Side-chain replacements in a nanobody against a clostridial UPF0122 protein

A tyrosine stands among leucines and charged residues on a helical face of the target, UPF0122 protein E7322_07485 from Clostridia. Every structure and binding outcome described here is computed, and none is measured.

Target sequence: MEKRVELTRLLDFYGGLLTEHRREIMRMHLEEDLSLQEIADNMDITRQGVHDALGKAQKQLEEYEQKLGLLKRYQFLQKALTECEIALQEKTDTARKKALDLIKEIKLSER

Starting nanobody: DVQLVESGGGLVQPGGSLRLSCAASESISMLFEMAWYRQGPGEQRELVAVITPGGKSAYADSVKGRFTISRDNAKNMVYLLMSNLRPEDTAVYYCNRLNGGPWGQGTQVTVSS

Modelled complex:
Amino acid sequence: MEKRVELTRLLDFYGGLLTEHRREIMRMHLEEDLSLQEIADNMDITRQGVHDALGKAQKQLEEYEQKLGLLKRYQFLQKALTECEIALQEKTDTARKKALDLIKEIKLSER
Amino acid sequence: DVQLVESGGGLVQPGGSLRLSCAASESISMLFEMAWYRQGPGEQRELVAVITPGGKSAYADSVKGRFTISRDNAKNMVYLLMSNLRPEDTAVYYCNRLNGGPWGQGTQVTVSS
Repeated sequence: MEKRVELTRLLDFYGGLLTEHRREIMRMHLEEDLSLQEIADNMDITRQGVHDALGKAQKQLEEYEQKLGLLKRYQFLQKALTECEIALQEKTDTARKKALDLIKEIKLSER
Repeated sequence: DVQLVESGGGLVQPGGSLRLSCAASESISMLFEMAWYRQGPGEQRELVAVITPGGKSAYADSVKGRFTISRDNAKNMVYLLMSNLRPEDTAVYYCNRLNGGPWGQGTQVTVSS
């Protein structure tokens, strides 16, 4: 997964645990695609201050993911559910068995 | 329609402790990440703690080391143990699924000398 996309998803999961300051800077960077200088101008701080806040916010988001694993679980579920949908469309006994095995894996992963 | 009922709030002196409780009306709520939020006077509602179904937890920096979130899945309960309380912790506290709604009435915590 591309790093910018990964951070955007981490912000969706964990952004509420960040300070409002760090969350807003990260949002401007990732979702509005603003440059560090544009963010600095918007928030009336230095470009270095933006760079430091982005670094700290990224580290916090990664630490939350290491502890909670919500992105990793989301990725597994999306992949497994997509494979189930594809398998069920094939309408063969082999495809049906594959879909049932994927559902079993999903149920085991939620333990 | 799942209901979440918060309780355990009250008036406490700085440095004191309180234990908040959240009762879910249905066990299906225990399949989700659960969270405590708070809303101070004139402030936006903010996330303070998250707990996974398996018991892993994370905290906002403002409460880390002072608050402990826990859950009892068999009883459909989520708890927030608040220690070393400060006037800044004064807020209505709400329980919900992480990024969920609708909201209950919450429970008022007031920290005042």

Numbering is sequential along each chain and follows no antibody scheme. Each candidate makes replacements in the baseline, the best binder so far.

Q: Binder L98, in CDR3, grazes target F13 and L70. What does L98E do?

A: It is predicted to weaken binding. The nanobody adopts a different pose, where E98 forms a salt bridge with target R9 and a backbone hydrogen bond to Q78. These polar contacts apparently do not make up for leaving the original arrangement.

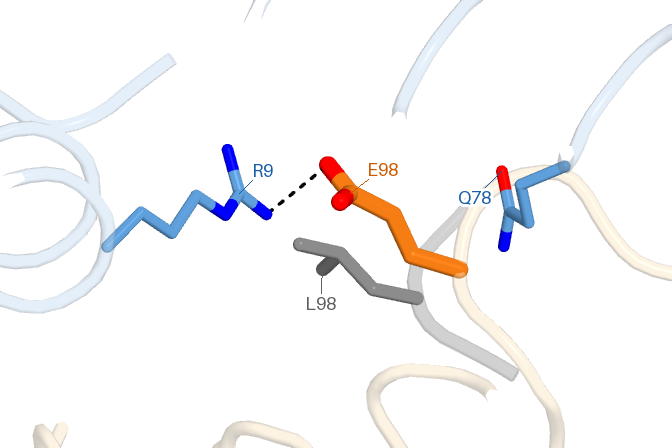
L98E with target R9 and Q78, the old binder laid onto the new pose (old side chain gray, new one orange, target residues blue). These views use one predicted model apiece and draw its polar contacts as dashes; some don't hold up in repeat predictions, and the text doesn't count them.

Q: Binder S57, in CDR2, brushes target K67 and L68. How does S57G fare?

A: It is predicted to be tolerated, and the baseline stays. Glycine keeps the same faint contacts, suggesting that the serine hydroxyl adds little.

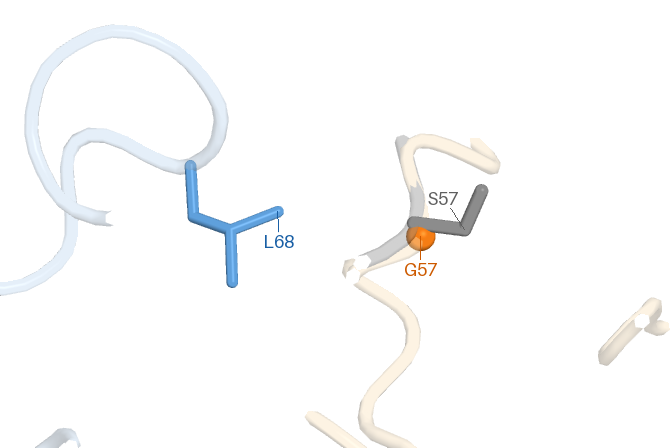
S57G beside target L68.

Q: In CDR2, binder K56 skims target K67 and L68, A58 rests on target Y64 and L68, and the Y59 backbone hydrogen-bonds to target Y64. In CDR3, N99 grazes target D12 and F13. What follows from K56M/A58F/Y59I/N99Y?

A: The calculation strongly disfavors it, and no reliable pose emerges. Phenylalanine may crowd the space that alanine occupies, but no single replacement can be blamed.

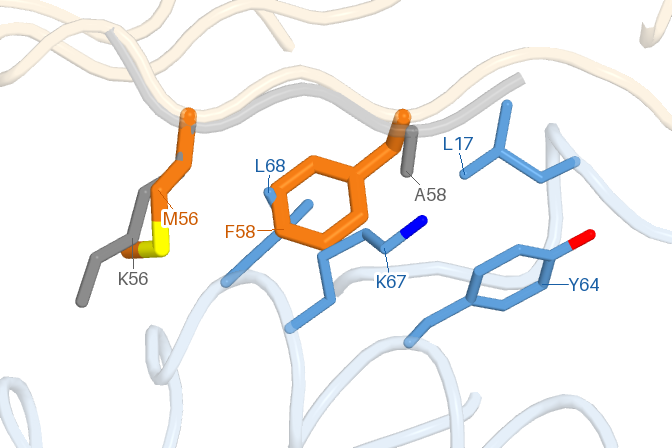
A58F and K56M laid onto the earlier pose, with target L17, Y64, K67 and L68.

Q: Binder E33, in CDR1, lies against target L70 and forms a salt bridge with target R73. What about E33K?

A: This candidate is predicted to bind far worse and cannot be placed with confidence. Lysine probably turns attraction to the arginine into repulsion.

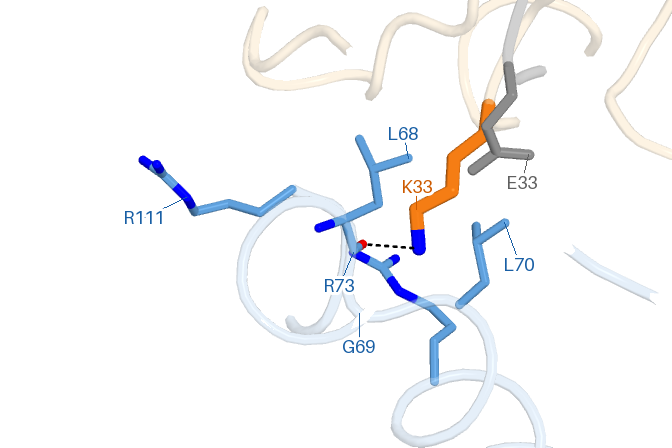
E33K near target L70, R73 and R111.

Q: Binder V50, in CDR2, nestles against target L17 and L68. What is the effect of V50E?

A: It is predicted to be severely damaging, leaving no dependable pose. Burying a carboxylate between leucines would likely strip away its water without supplying a partner.

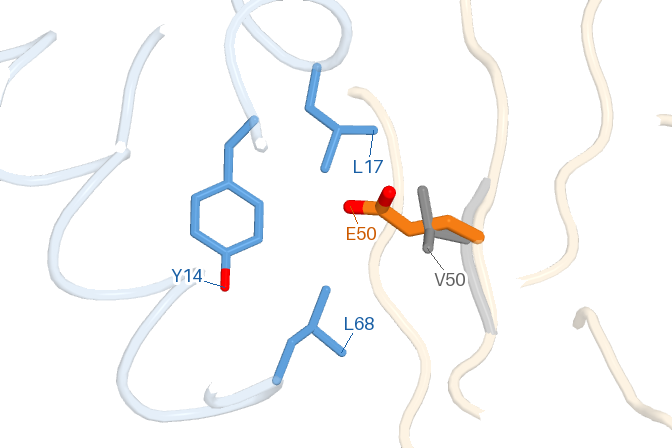
V50E laid onto the earlier pose, with target Y14, L17 and L68.

Q: Binder A58 sits against target Y64 and L68. How does A58I fare?

A: It is predicted to destabilize the complex greatly, and the pose becomes uncertain. Isoleucine matches the nonpolar surroundings but may be too large here.

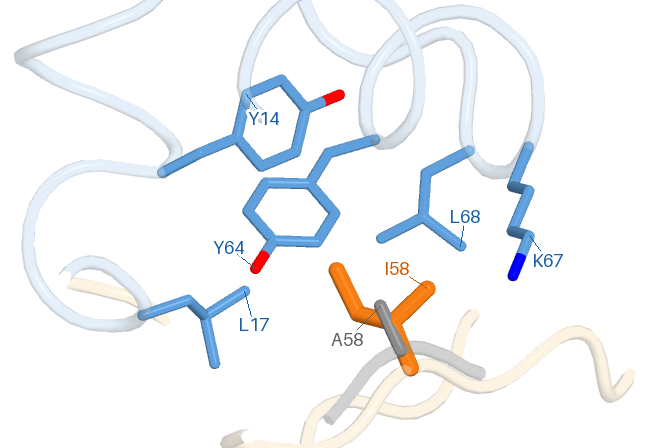
A58I among target Y14, L17, Y64, K67 and L68.

Q: What does A58D do at that same contact with target Y64 and L68?

A: Much weaker binding is predicted, again without a trustworthy pose. Aspartate is fairly small, so the likely problem is its charge against a nonpolar surface.

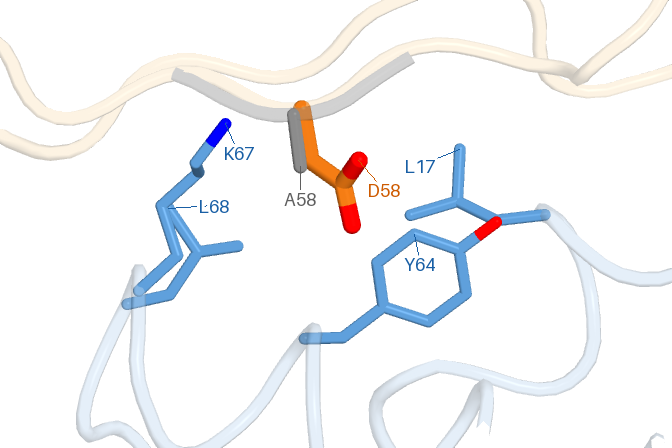
A58D laid onto the earlier pose, with target L17, Y64, K67 and L68.

Q: Binder T52, in CDR2, leans on target L68. What comes of T52V?

A: The replacement is predicted to be advantageous and enters the baseline. V52 keeps the contact with target L68. Exchanging a hydroxyl for a methyl preserves the branched shape and probably gives the leucine a more compatible, wholly nonpolar neighbor.

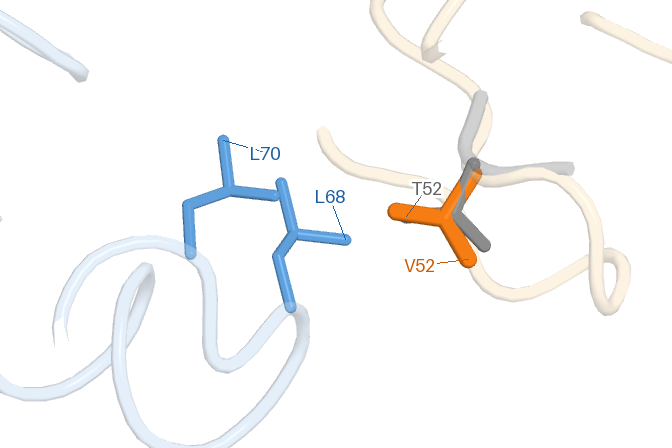
T52V with target L68 and L70.

Q: Binder Y59 hydrogen-bonds to target Y64 through its backbone. What does Y59H change?

A: The candidate is predicted to bind worse. H59 only brushes target L17 and Y64, without the hydrogen bond. The tyrosine side chain may help position this stretch of backbone.

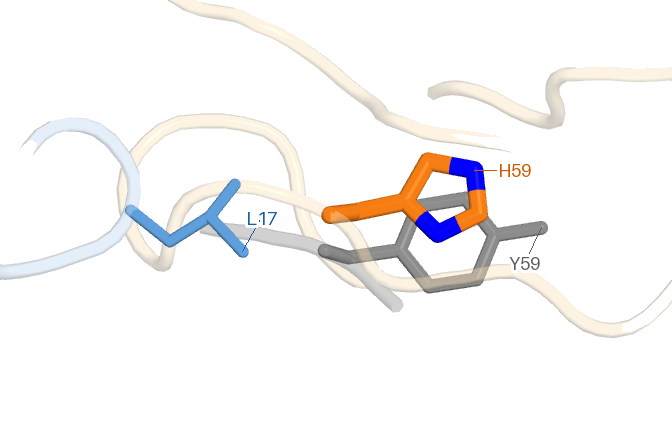
Y59H beside target L17.

Q: Binder V50 contacts target L17 and L68. How does V50L compare?

A: Predicted binding is about the same, so valine stays. L50 lies against target Y14 and L68. Hydrogen bonds appear from the binder's S57 backbone to target K67 and from binder N99 to the target's D12 backbone, without net benefit. The position seems to accept a little more bulk if it is nonpolar.

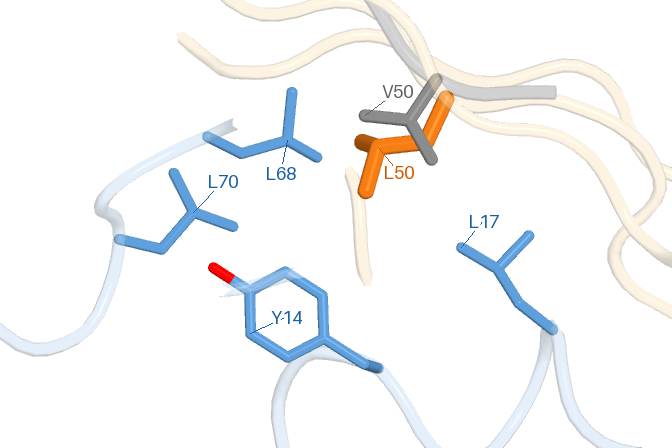
V50L among target Y14, L17, L68 and L70.

Q: Binder L31, in CDR1, skims target R73 and E110, while E33 meets target L70 and R73. Binder A58 rests on target Y64 and L68, and L98 grazes target F13 and L70. What does L31N/E33D/A58V/L98I do?

A: It is predicted to strengthen binding and becomes the baseline. N31 settles against target E110, D33 keeps the salt bridge to target R73 but leaves L70, and I98 remains peripheral. V58 reaches target L17, Y64, K67 and L68, while binder Y59 loses its backbone hydrogen bond. Valine may fill a space that isoleucine overfills, although its contribution is not isolated.

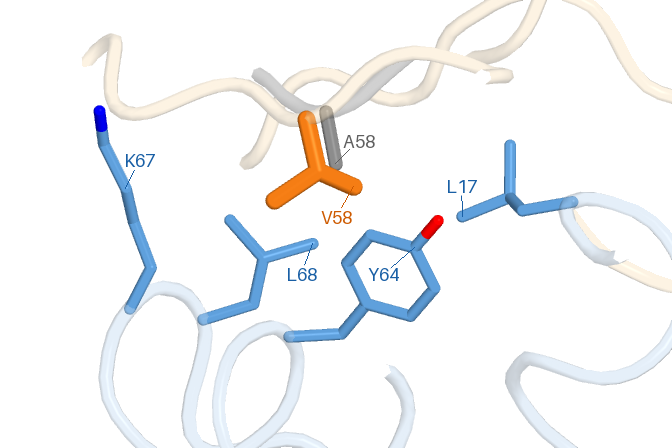
A58V with target L17, Y64, K67 and L68.

Q: Binder S57 has only slight contact with target K67 and L68. What happens with S57W?

A: The calculation disfavors it. Tryptophan makes no closer contact, and a salt bridge between binder framework residue D61 and target R22 disappears. The large ring may disturb how the binder sits.

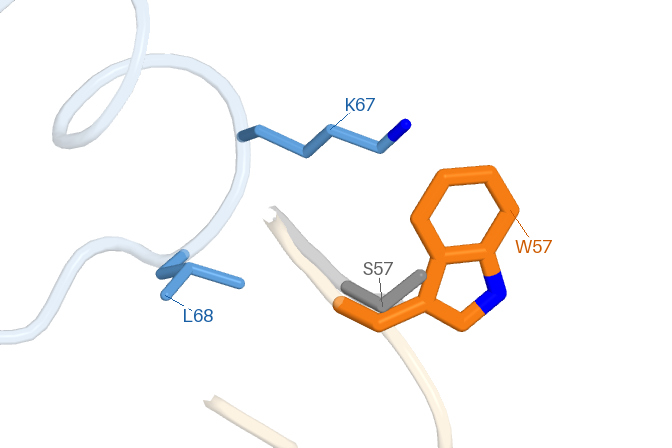
S57W near target K67 and L68.

Q: Binder I98 lightly touches target F13 and L70. What does the reversal I98L do?

A: It is predicted to stabilize the complex and is carried forward. Leucine makes the same light contacts, so they do not explain the gain. The earlier combination apparently advances despite its isoleucine.

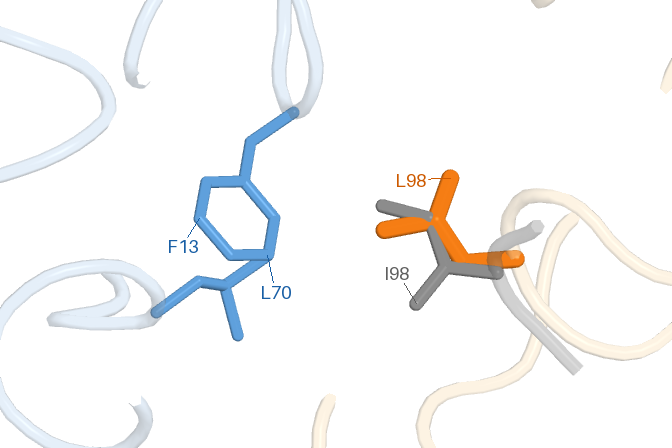
I98L with target F13 and L70.

Q: Binder N99 grazes target D12 and F13. How does N99I fare?

A: It is predicted to be tolerated, leaving the baseline unchanged. I99 has no persistent target contact, which suggests that this position contributes little.

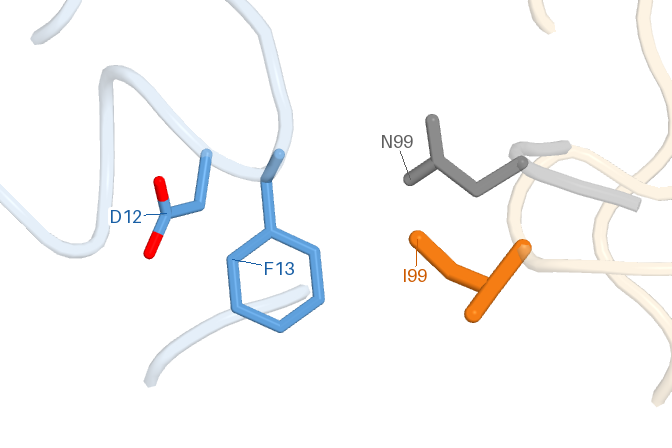
N99I near target D12 and F13.

Q: With binder L98 restored, S57 still brushes target K67 and L68. What does S57W do now?

A: Binding is again predicted to weaken. W57 makes the same marginal contacts, which offer no clear explanation.

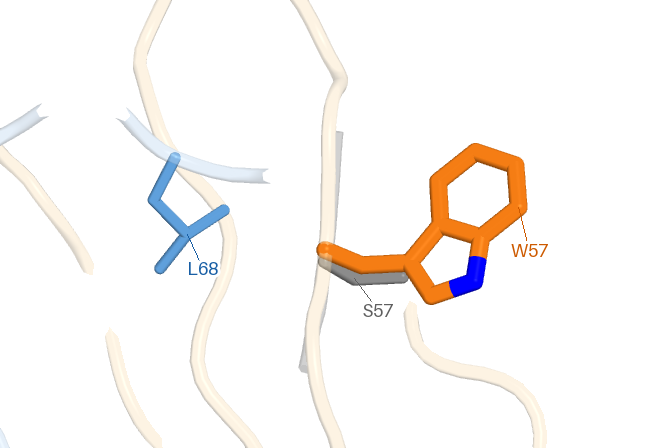
S57W beside target L68.

Q: Binder K56 now lies along target K67. What is the effect of K56N?

A: The calculation has no real preference, so lysine stays. N56 hydrogen-bonds to the backbone of target K67, but binder K64 approaches that same positive residue, and binder A60 loses contact with target L17. These changes may cancel.

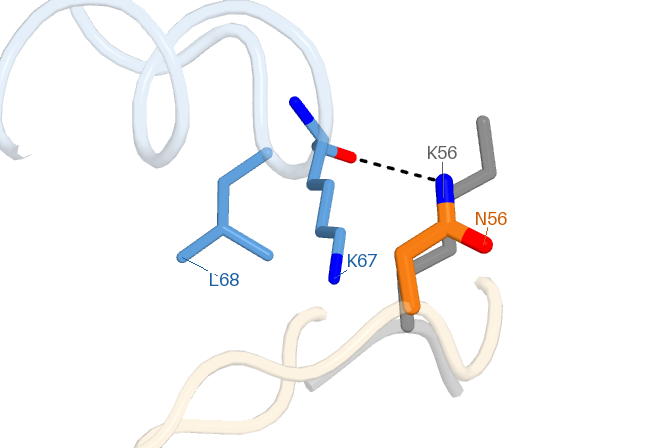
K56N with target K67 and L68.

Q: Binder D33 forms a salt bridge with target R73. What follows from D33A?

A: It is predicted to be damaging. A33 rests on target L70, and binder N99 gains a hydrogen bond to the target's D12 backbone. Neither seems to repay the lost charge pair.

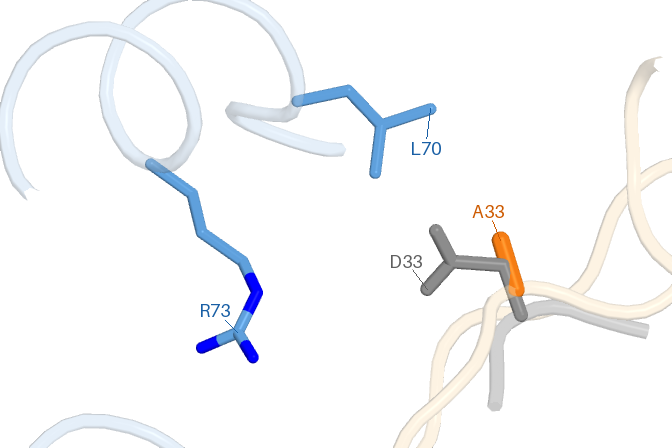
D33A with target L70 and R73.

Q: Binder D33 pairs with target R73. In CDR2, P53 skims target R73 and E110, S57 brushes target K67 and L68, and Y59 grazes target L17 and Y64. How does D33F/P53E/S57A/Y59Q fare?

A: This candidate is predicted to bind far worse. F33 lies against target L70 and R73, E53 meets target R111, and binder F32 gains contact with target E110. A57 and Q59 remain marginal. Losing the salt bridge plausibly contributes, as with D33A, and removing proline may loosen the loop, but the effects cannot be separated.

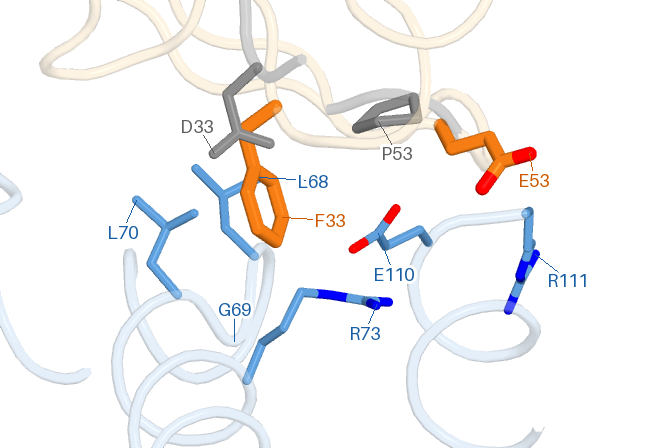
D33F and P53E near target L70, R73, E110 and R111.

The best design overall is the baseline reached with I98L, which differs from the start by L31N/E33D/T52V/A58V. It is predicted to bind far better than the starting nanobody, with moderate confidence in the modelled interface.

Final nanobody: DVQLVESGGGLVQPGGSLRLSCAASESISMNFDMAWYRQGPGEQRELVAVIVPGGKSVYADSVKGRFTISRDNAKNMVYLLMSNLRPEDTAVYYCNRLNGGPWGQGTQVTVSS

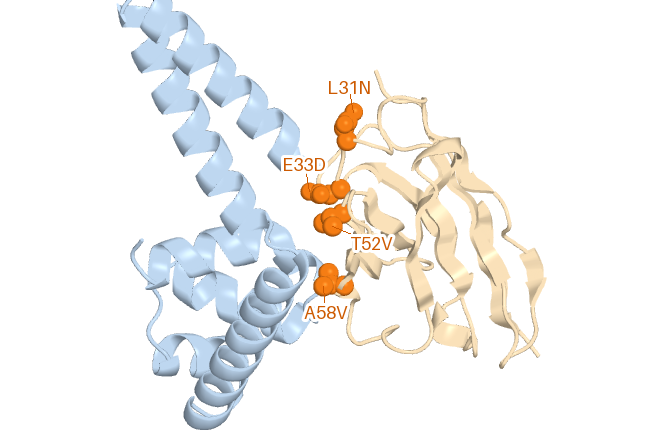
The final complex, with the target pale blue, the binder pale orange and side chains that differ from the start as orange spheres.

For this target, the predictions favor compact nonpolar side chains at binder positions 50, 52 and 58, covering the patch formed by target L17, Y64 and L68. Position 50 accepts valine or leucine, and 52 prefers valine to threonine. Valine at 58, like asparagine at 31, is supported only as part of a combination. Position 33 is best kept acidic to pair with target R73, and leucine is preferred at 98 despite its light contact. Around this core, binder L47 and A60 cover target L17, binder K56 lies along target K67, and binder D61 hydrogen-bonds to target Q60.

The calculations disfavor acidic residues at 50, 58 or 98, isoleucine at 58, tryptophan at 57, histidine at 59, and removing or reversing the charge at 33.